# A nanobody interface on a DUF6984 family protein

The target is a DUF6984 family protein from Adhaeribacter.

Target sequence: MEKRQLKPEEIKLIEKLLHDKPEAKKLLPQLRTVQVEELPDGGMGSLRFAGSNSPERRLGKEIAAQIGHDVDKVPITVSLRIDNFGDLYELDFWKVNFSPIRQLPEFK

Starting nanobody, numbered sequentially: EVQLVESGGGLVQAGGSLRLSCVASGITHDLNQTAWYRQPPGNERDWVATIFYDETFYADSVKGRFTVSRDNAKNTLYLQMNSLEPEDTATYYCWDKLADIWGQGTLVTVSS

A model of the two together, with the target as the first chain:
């Protein structure tokens, strides 16, 4: 697993998920510098965000969830989760047939 | 402990109907992100239908024939299957996204 910064398309997706969310003020400025690891989810593209080195760091809550479609018309859910410190934790993709995501979904 | 238990499977003739149930126990969340899958004999598991909060989605092969629903007061998912075809023969499984668990499956056999 190799850490990297968010891709421009990932940033745009997260910005849309954070629209009108109270967490946006804290989280939006982090998007340009935060590092992520790609999770081994069979090519669905889920990400784990780097954060506190505290052994107490854990999943806090899901702050946004949306559903869209891949180019093959298969639904993809996208969930954004923060840790117990209020920092980004996970961007989760579930393509319902568990096949790899071909293109990040767009929402209305 | 979290469990999903499917029921309602059986033998039915083509053109018939069945209603499957999936009872969830030990969960602390509503069934807002859940799905039905099916595994035909000797094949991989295929997606059938998804509930995502107030929206439902269906595989093309079942649209217009199957309806997914839920009753959160009973922690139960339903799959109403109408106009059944022999190609619908499979073991049907329910799955909950947040718990990330599968049920044991219920066999549906559609005879011609």

All structures and binding outcomes here come from computational prediction, not measurement.

## The surface around target W94 and A65

The first candidate is T34V/L98R. Binder T34, in CDR1, grazes target W94, while L98, in CDR3, brushes target E62 and R81. With these swaps, the binder is predicted to roughly match the starting design, which is retained. V34 still grazes the tryptophan and R98 finds no stable partner, suggesting that neither position contributes much here.

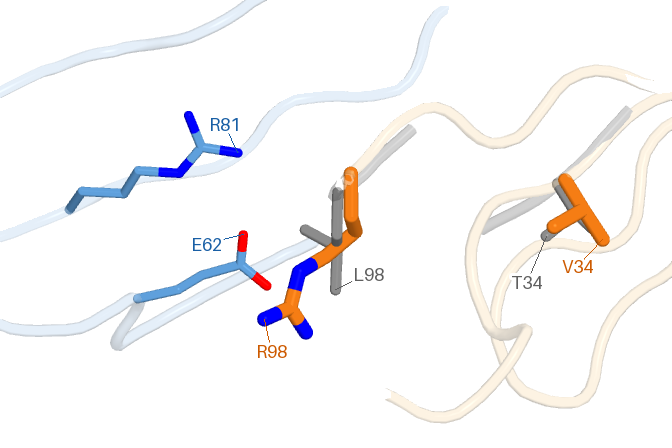
T34V/L98R near target E62 and R81, with old side chains gray, new ones orange and target residues blue. Each close-up shows one of several predicted models, with close polar atoms joined by dashes; the text follows the consensus of the predictions, so the two can differ.

Next comes Y53L/W95L. Binder Y53, in CDR2, lightly touches target E62 and A65, and W95, in CDR3, rests against target W94 and F98. Against the starting design, the pair likely ties on binding and is set aside. L53 only skims A65. L95 loses target F98 but keeps W94, so a smaller hydrophobic side chain may suffice.

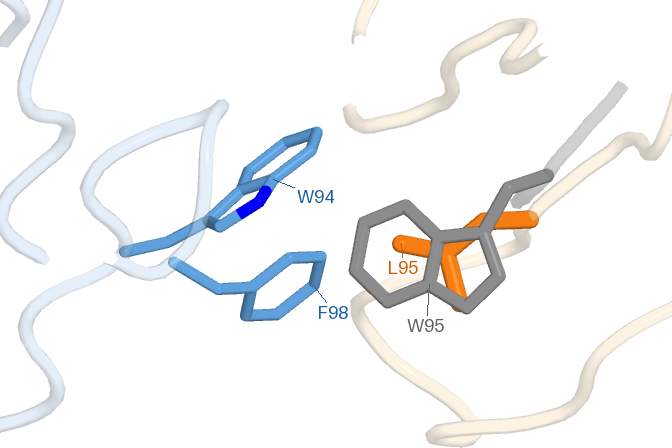
W95L beside target W94 and F98.

T50K/F52V/L98V alters the peripheral L98 and two CDR2 residues: T50, which lies against target W94, and F52, which covers target A65, Q66, I67 and T77. Its predicted standing is far below the starting design. No reliable binding pose emerges. A charge beside the tryptophan or the loss of the phenyl ring could each be responsible.

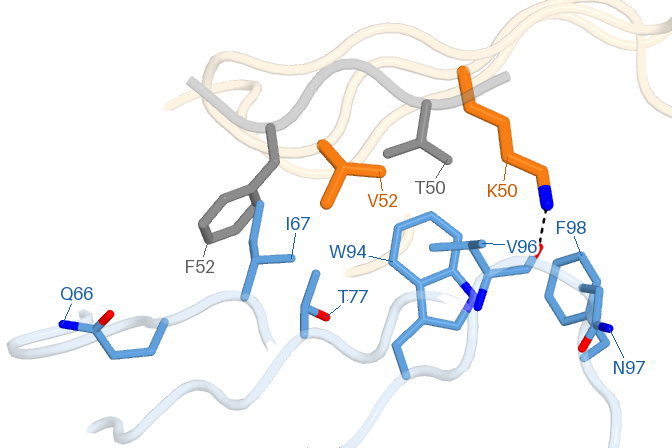
F52V and T50K with target Q66, I67, T77 and W94.

F52N/L98A replaces the same ring and shortens the same leucine. The binder is expected to hold the target much less firmly. N52 retains only target T77, A98 has no lasting contact, and binder Y37 loses its hydrogen bond to target W94. A small polar amide probably cannot cover this strand surface as phenylalanine does.

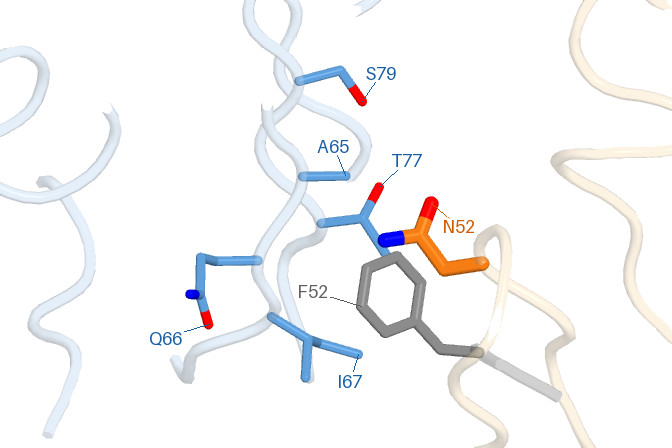
F52N with target A65, Q66, I67 and T77.

In H29F/F57Y, binder H29 of CDR1 has no stable target contact, whereas F57 of CDR2 lies against target I67, H69 and P75. With both swaps, the binder is predicted to outperform the starting design, and it becomes the best design so far. F29 remains uninvolved, and Y57 keeps I67 and P75 but not H69. These contacts do not explain the gain.

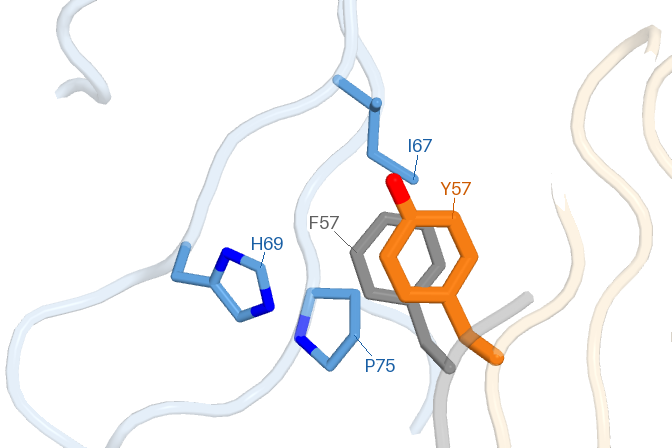
F57Y with target I67, H69 and P75.

## CDR1 and the target's strands

Q33Y/T34W/Y53N changes a polar cluster. Binder Q33, in CDR1, hydrogen-bonds to target E62, T77 and S79, Y53 now bonds to E62, and T34 grazes target W94. Against the best design so far, this candidate likely loses heavily on binding. Y33 reaches only E62, W34 has no consistent partner, and N53 merely brushes target A65. The thinner hydrogen-bond network is a plausible cause, since tyrosine lacks glutamine's flexible amide.

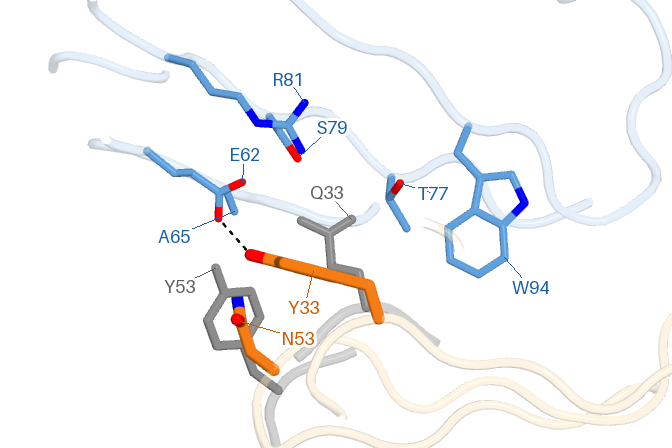
Q33Y and Y53N with target E62, A65, T77 and S79.

T34L/T50W enlarges two binder threonines: T34, at the edge of target W94, and T50, against target W94 and V96. The computed standing falls far below the best design so far. W50 meets target T77 and W94, while L34 makes no stable contact. Binder A35 loses W94 and Y57 loses target P75, suggesting that the added bulk pushes neighbours off the surface.

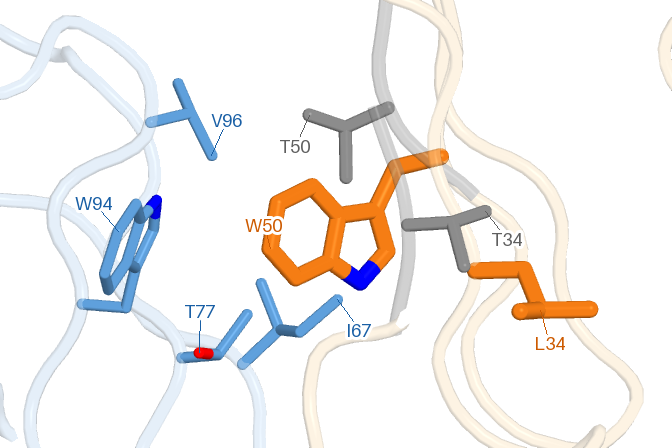
T50W and T34L with target T77, W94 and V96.

## CDR3 and target D92

The next candidate is T34D/Y57R/K97R. Binder T34 grazes target W94, Y57 covers target I67 and P75, and K97, in CDR3, lies on W94 and forms a salt bridge with target D92. The binder is expected to hold the target more firmly, and these swaps join H29F in the best design so far.

D34 and R57 preserve their predecessors' contacts, and binder E55 now reaches target I67. R97 keeps the salt bridge and adds a hydrogen bond to the backbone of target F93. Arginine's extra hydrogen-bond donors may help, although no swap is isolated.

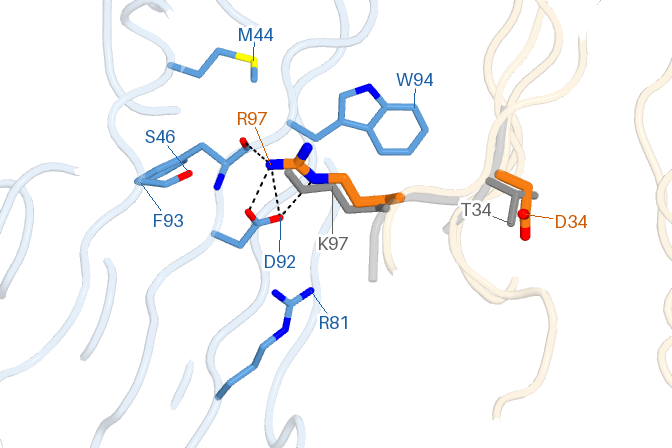
K97R and T34D with target D92, F93 and W94.

N32I/R97E/L98A changes binder N32, a CDR1 residue without stable contacts; R97, which engages target D92, F93 and W94; and L98, which brushes target R81. With this set, the binder is predicted to underperform the best design so far by a wide margin. It has no dependable pose. Placing an acid near D92, with no positive charge to replace the arginine, is a likely cause.

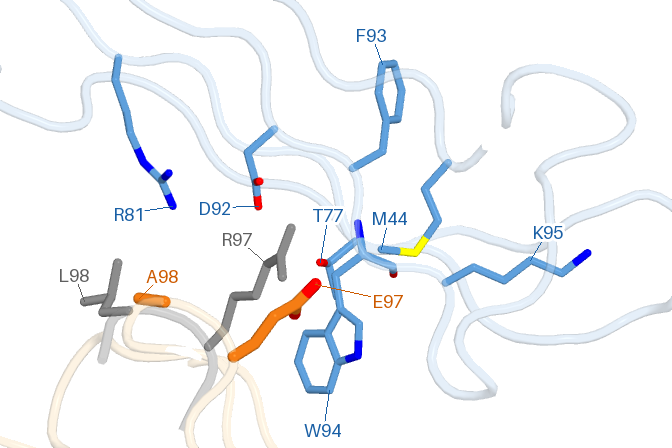
R97E and L98A near target R81, D92 and W94, with the variant laid onto the earlier design's pose.

T50S/R97K trims binder T50, which rests on target W94, and returns the salt-bridging R97 to lysine. Against the best design so far, it likely loses badly on binding. S50 only skims target W94 and V96. K97 still pairs with target D92, but lacks the backbone bond and sits near the positive target R81. Lysine served in earlier designs, so the missing threonine methyl may share the blame.

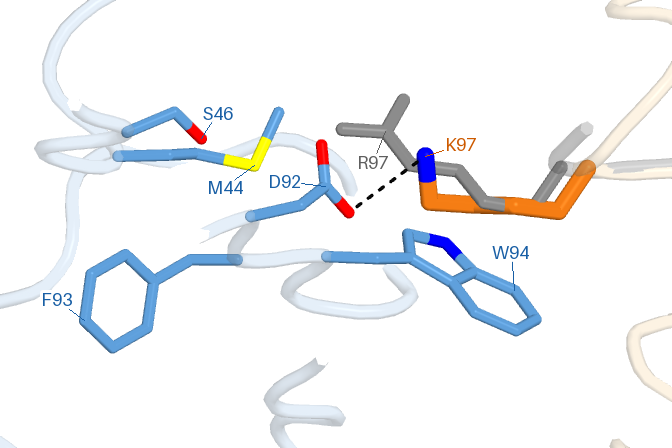
R97K with target D92, F93 and W94.

## CDR2 and its neighbours along the strands

E55D/L98R alters binder E55, a CDR2 residue against target I67, and L98, at the fringe of target R81. Its predicted standing is about level with the best design so far, which stays unchanged. Both contacts persist, so these positions appear tolerant of the swaps.

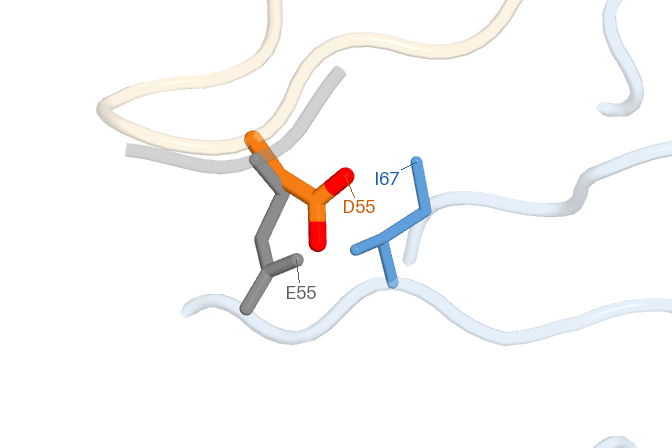
E55D beside target I67.

F52E/E55M/R97W replaces the binder's ring over target A65, Q66, I67 and T77, its glutamate beside I67, and its arginine paired with target D92. The binder is expected to hold the target far less firmly, and the modelling settles on no trustworthy pose. Putting a charge on a largely nonpolar patch and removing the salt bridge are both plausible penalties.

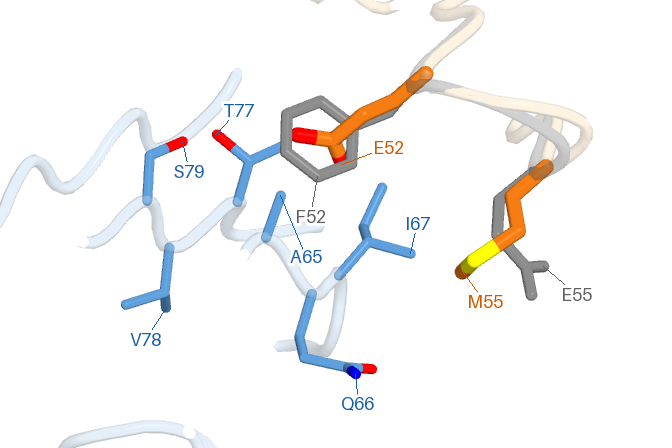
F52E and E55M near target A65, Q66, I67 and T77, with the variant laid onto the earlier design's pose.

F52L/Y53I/R97K changes that same ring and arginine, along with binder Y53, which bonds to target E62 and lies on A65. With these swaps, the binder is predicted to fall well short of the best design so far. L52 misses target I67, I53 packs without a hydrogen bond, and K97 loses the backbone bond to target F93. Hydrophobicity alone seems insufficient, though the losses cannot be separated.

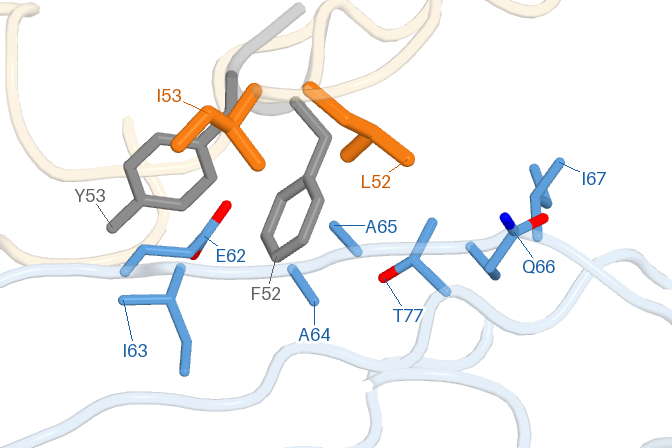
F52L and Y53I near target E62, A65, I67 and T77, with the old binder laid onto the new pose.

Q33A/Y53L replaces binder Q33 and Y53, both hydrogen-bonded to target E62. Against the best design so far, it likely loses substantially on binding. A33 touches target W94 and L53 keeps A65, but neither can bond to the glutamate. Y53L was tolerated earlier, when the tyrosine made no such bond, so the cost may come from losing Q33 or both donors together.

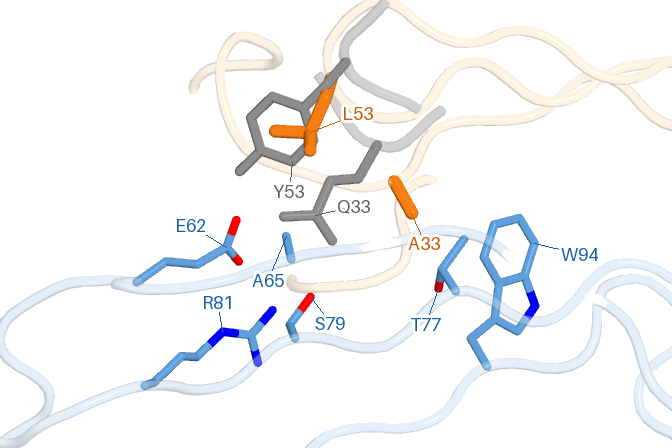
Q33A and Y53L with target E62, A65 and W94.

Q33V/F52Y/W95F alters binder Q33 at target E62, F52 on the patch around target I67, and W95 against target W94 and F98. Its computed standing is far below the best design so far. F95 preserves its contacts and Y52 gains hydrogen bonds to target E62 and S79, but V33 disengages and binder R57 loses target P75. The new hydroxyl apparently cannot compensate, perhaps because glutamine suits this polar site better.

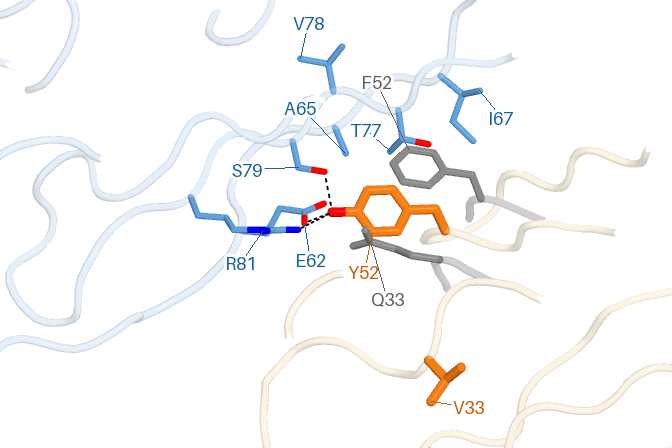
F52Y and Q33V with target E62, I67, T77 and S79.

## Around target W94 and D92

A35L/R57K changes binder A35, a CDR1 residue against target W94, and R57, which lies on target I67 and P75. The binder is expected to hold the target much less firmly. K57 keeps both contacts, but L35 meets target V96 instead of W94. Binder T50, W95 and R97 each lose a contact, suggesting that leucine crowds a space sized for alanine.

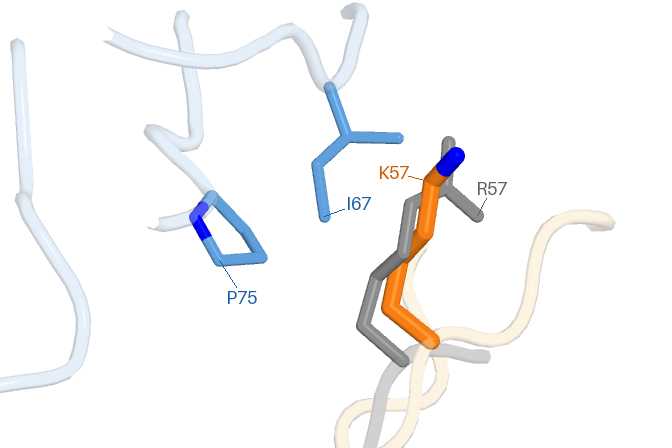
R57K beside target I67 and P75.

R97E/D100K changes two CDR3 charges. Binder R97 engages target D92, F93 and W94, while D100 has no stable partner. With this pair, the binder is predicted to outperform the best design so far, and both swaps are kept.

K100 takes over the salt bridge to target D92, despite lying near target R81. E97 packs against D92 and W94, although it shares the aspartate's charge, and binder Q33 regains its bonds to target T77 and S79. R97E fared poorly in a candidate lacking K100, so the lysine plausibly offsets the repulsion, but neither swap was tried alone.

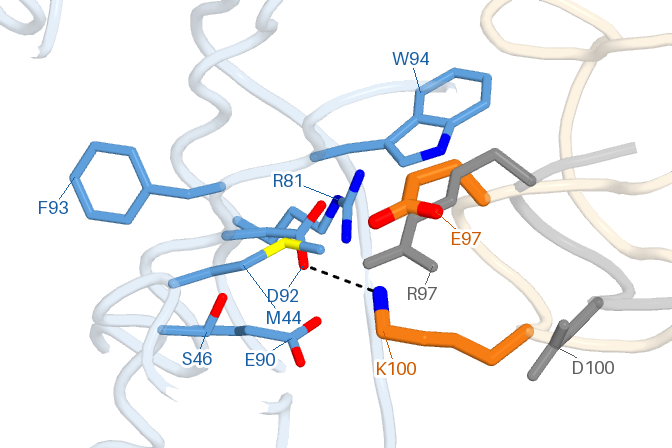
R97E and D100K with target R81, D92 and W94.

## What the target asks of a binder

The best design overall carries H29F/T34D/F57R/K97E/D100K. It has a confidently modelled interface and is predicted to bind far better than the start.

Final sequence: EVQLVESGGGLVQAGGSLRLSCVASGITFDLNQDAWYRQPPGNERDWVATIFYDETRYADSVKGRFTVSRDNAKNTLYLQMNSLEPEDTATYYCWDELAKIWGQGTLVTVSS

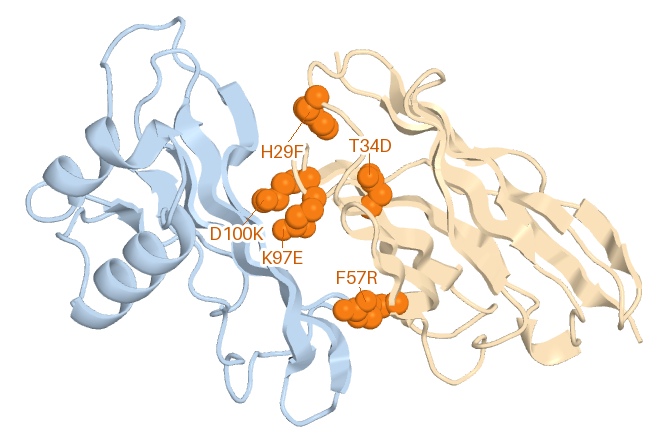
The final complex, with the target pale blue, the binder pale orange and side chains that differ from the start as orange spheres.

The predictions favor a close fit around target W94, V96 and F98. Binder A35 and T50 supply compact side chains, surrounded by the aromatic W95 and framework residues Y37, W47 and W102, with Y37 also hydrogen-bonding to the target. On the neighbouring strands, they favor phenylalanine at binder position 52 and a side chain at 57 that can cover target I67 and P75, whether an aromatic ring or arginine.

Polar contacts complete the interface. The predictions favor binder Q33 for target E62, T77 and S79, Y53 for E62, and a positive CDR3 residue for target D92, at either 97 or 100. Binder positions 34, 55 and 98 appear more permissive.

Judging from swaps made in combination, the changes to avoid are enlarging binder A35, resizing T50, replacing Q33 or F52, and leaving target D92 without a positive partner.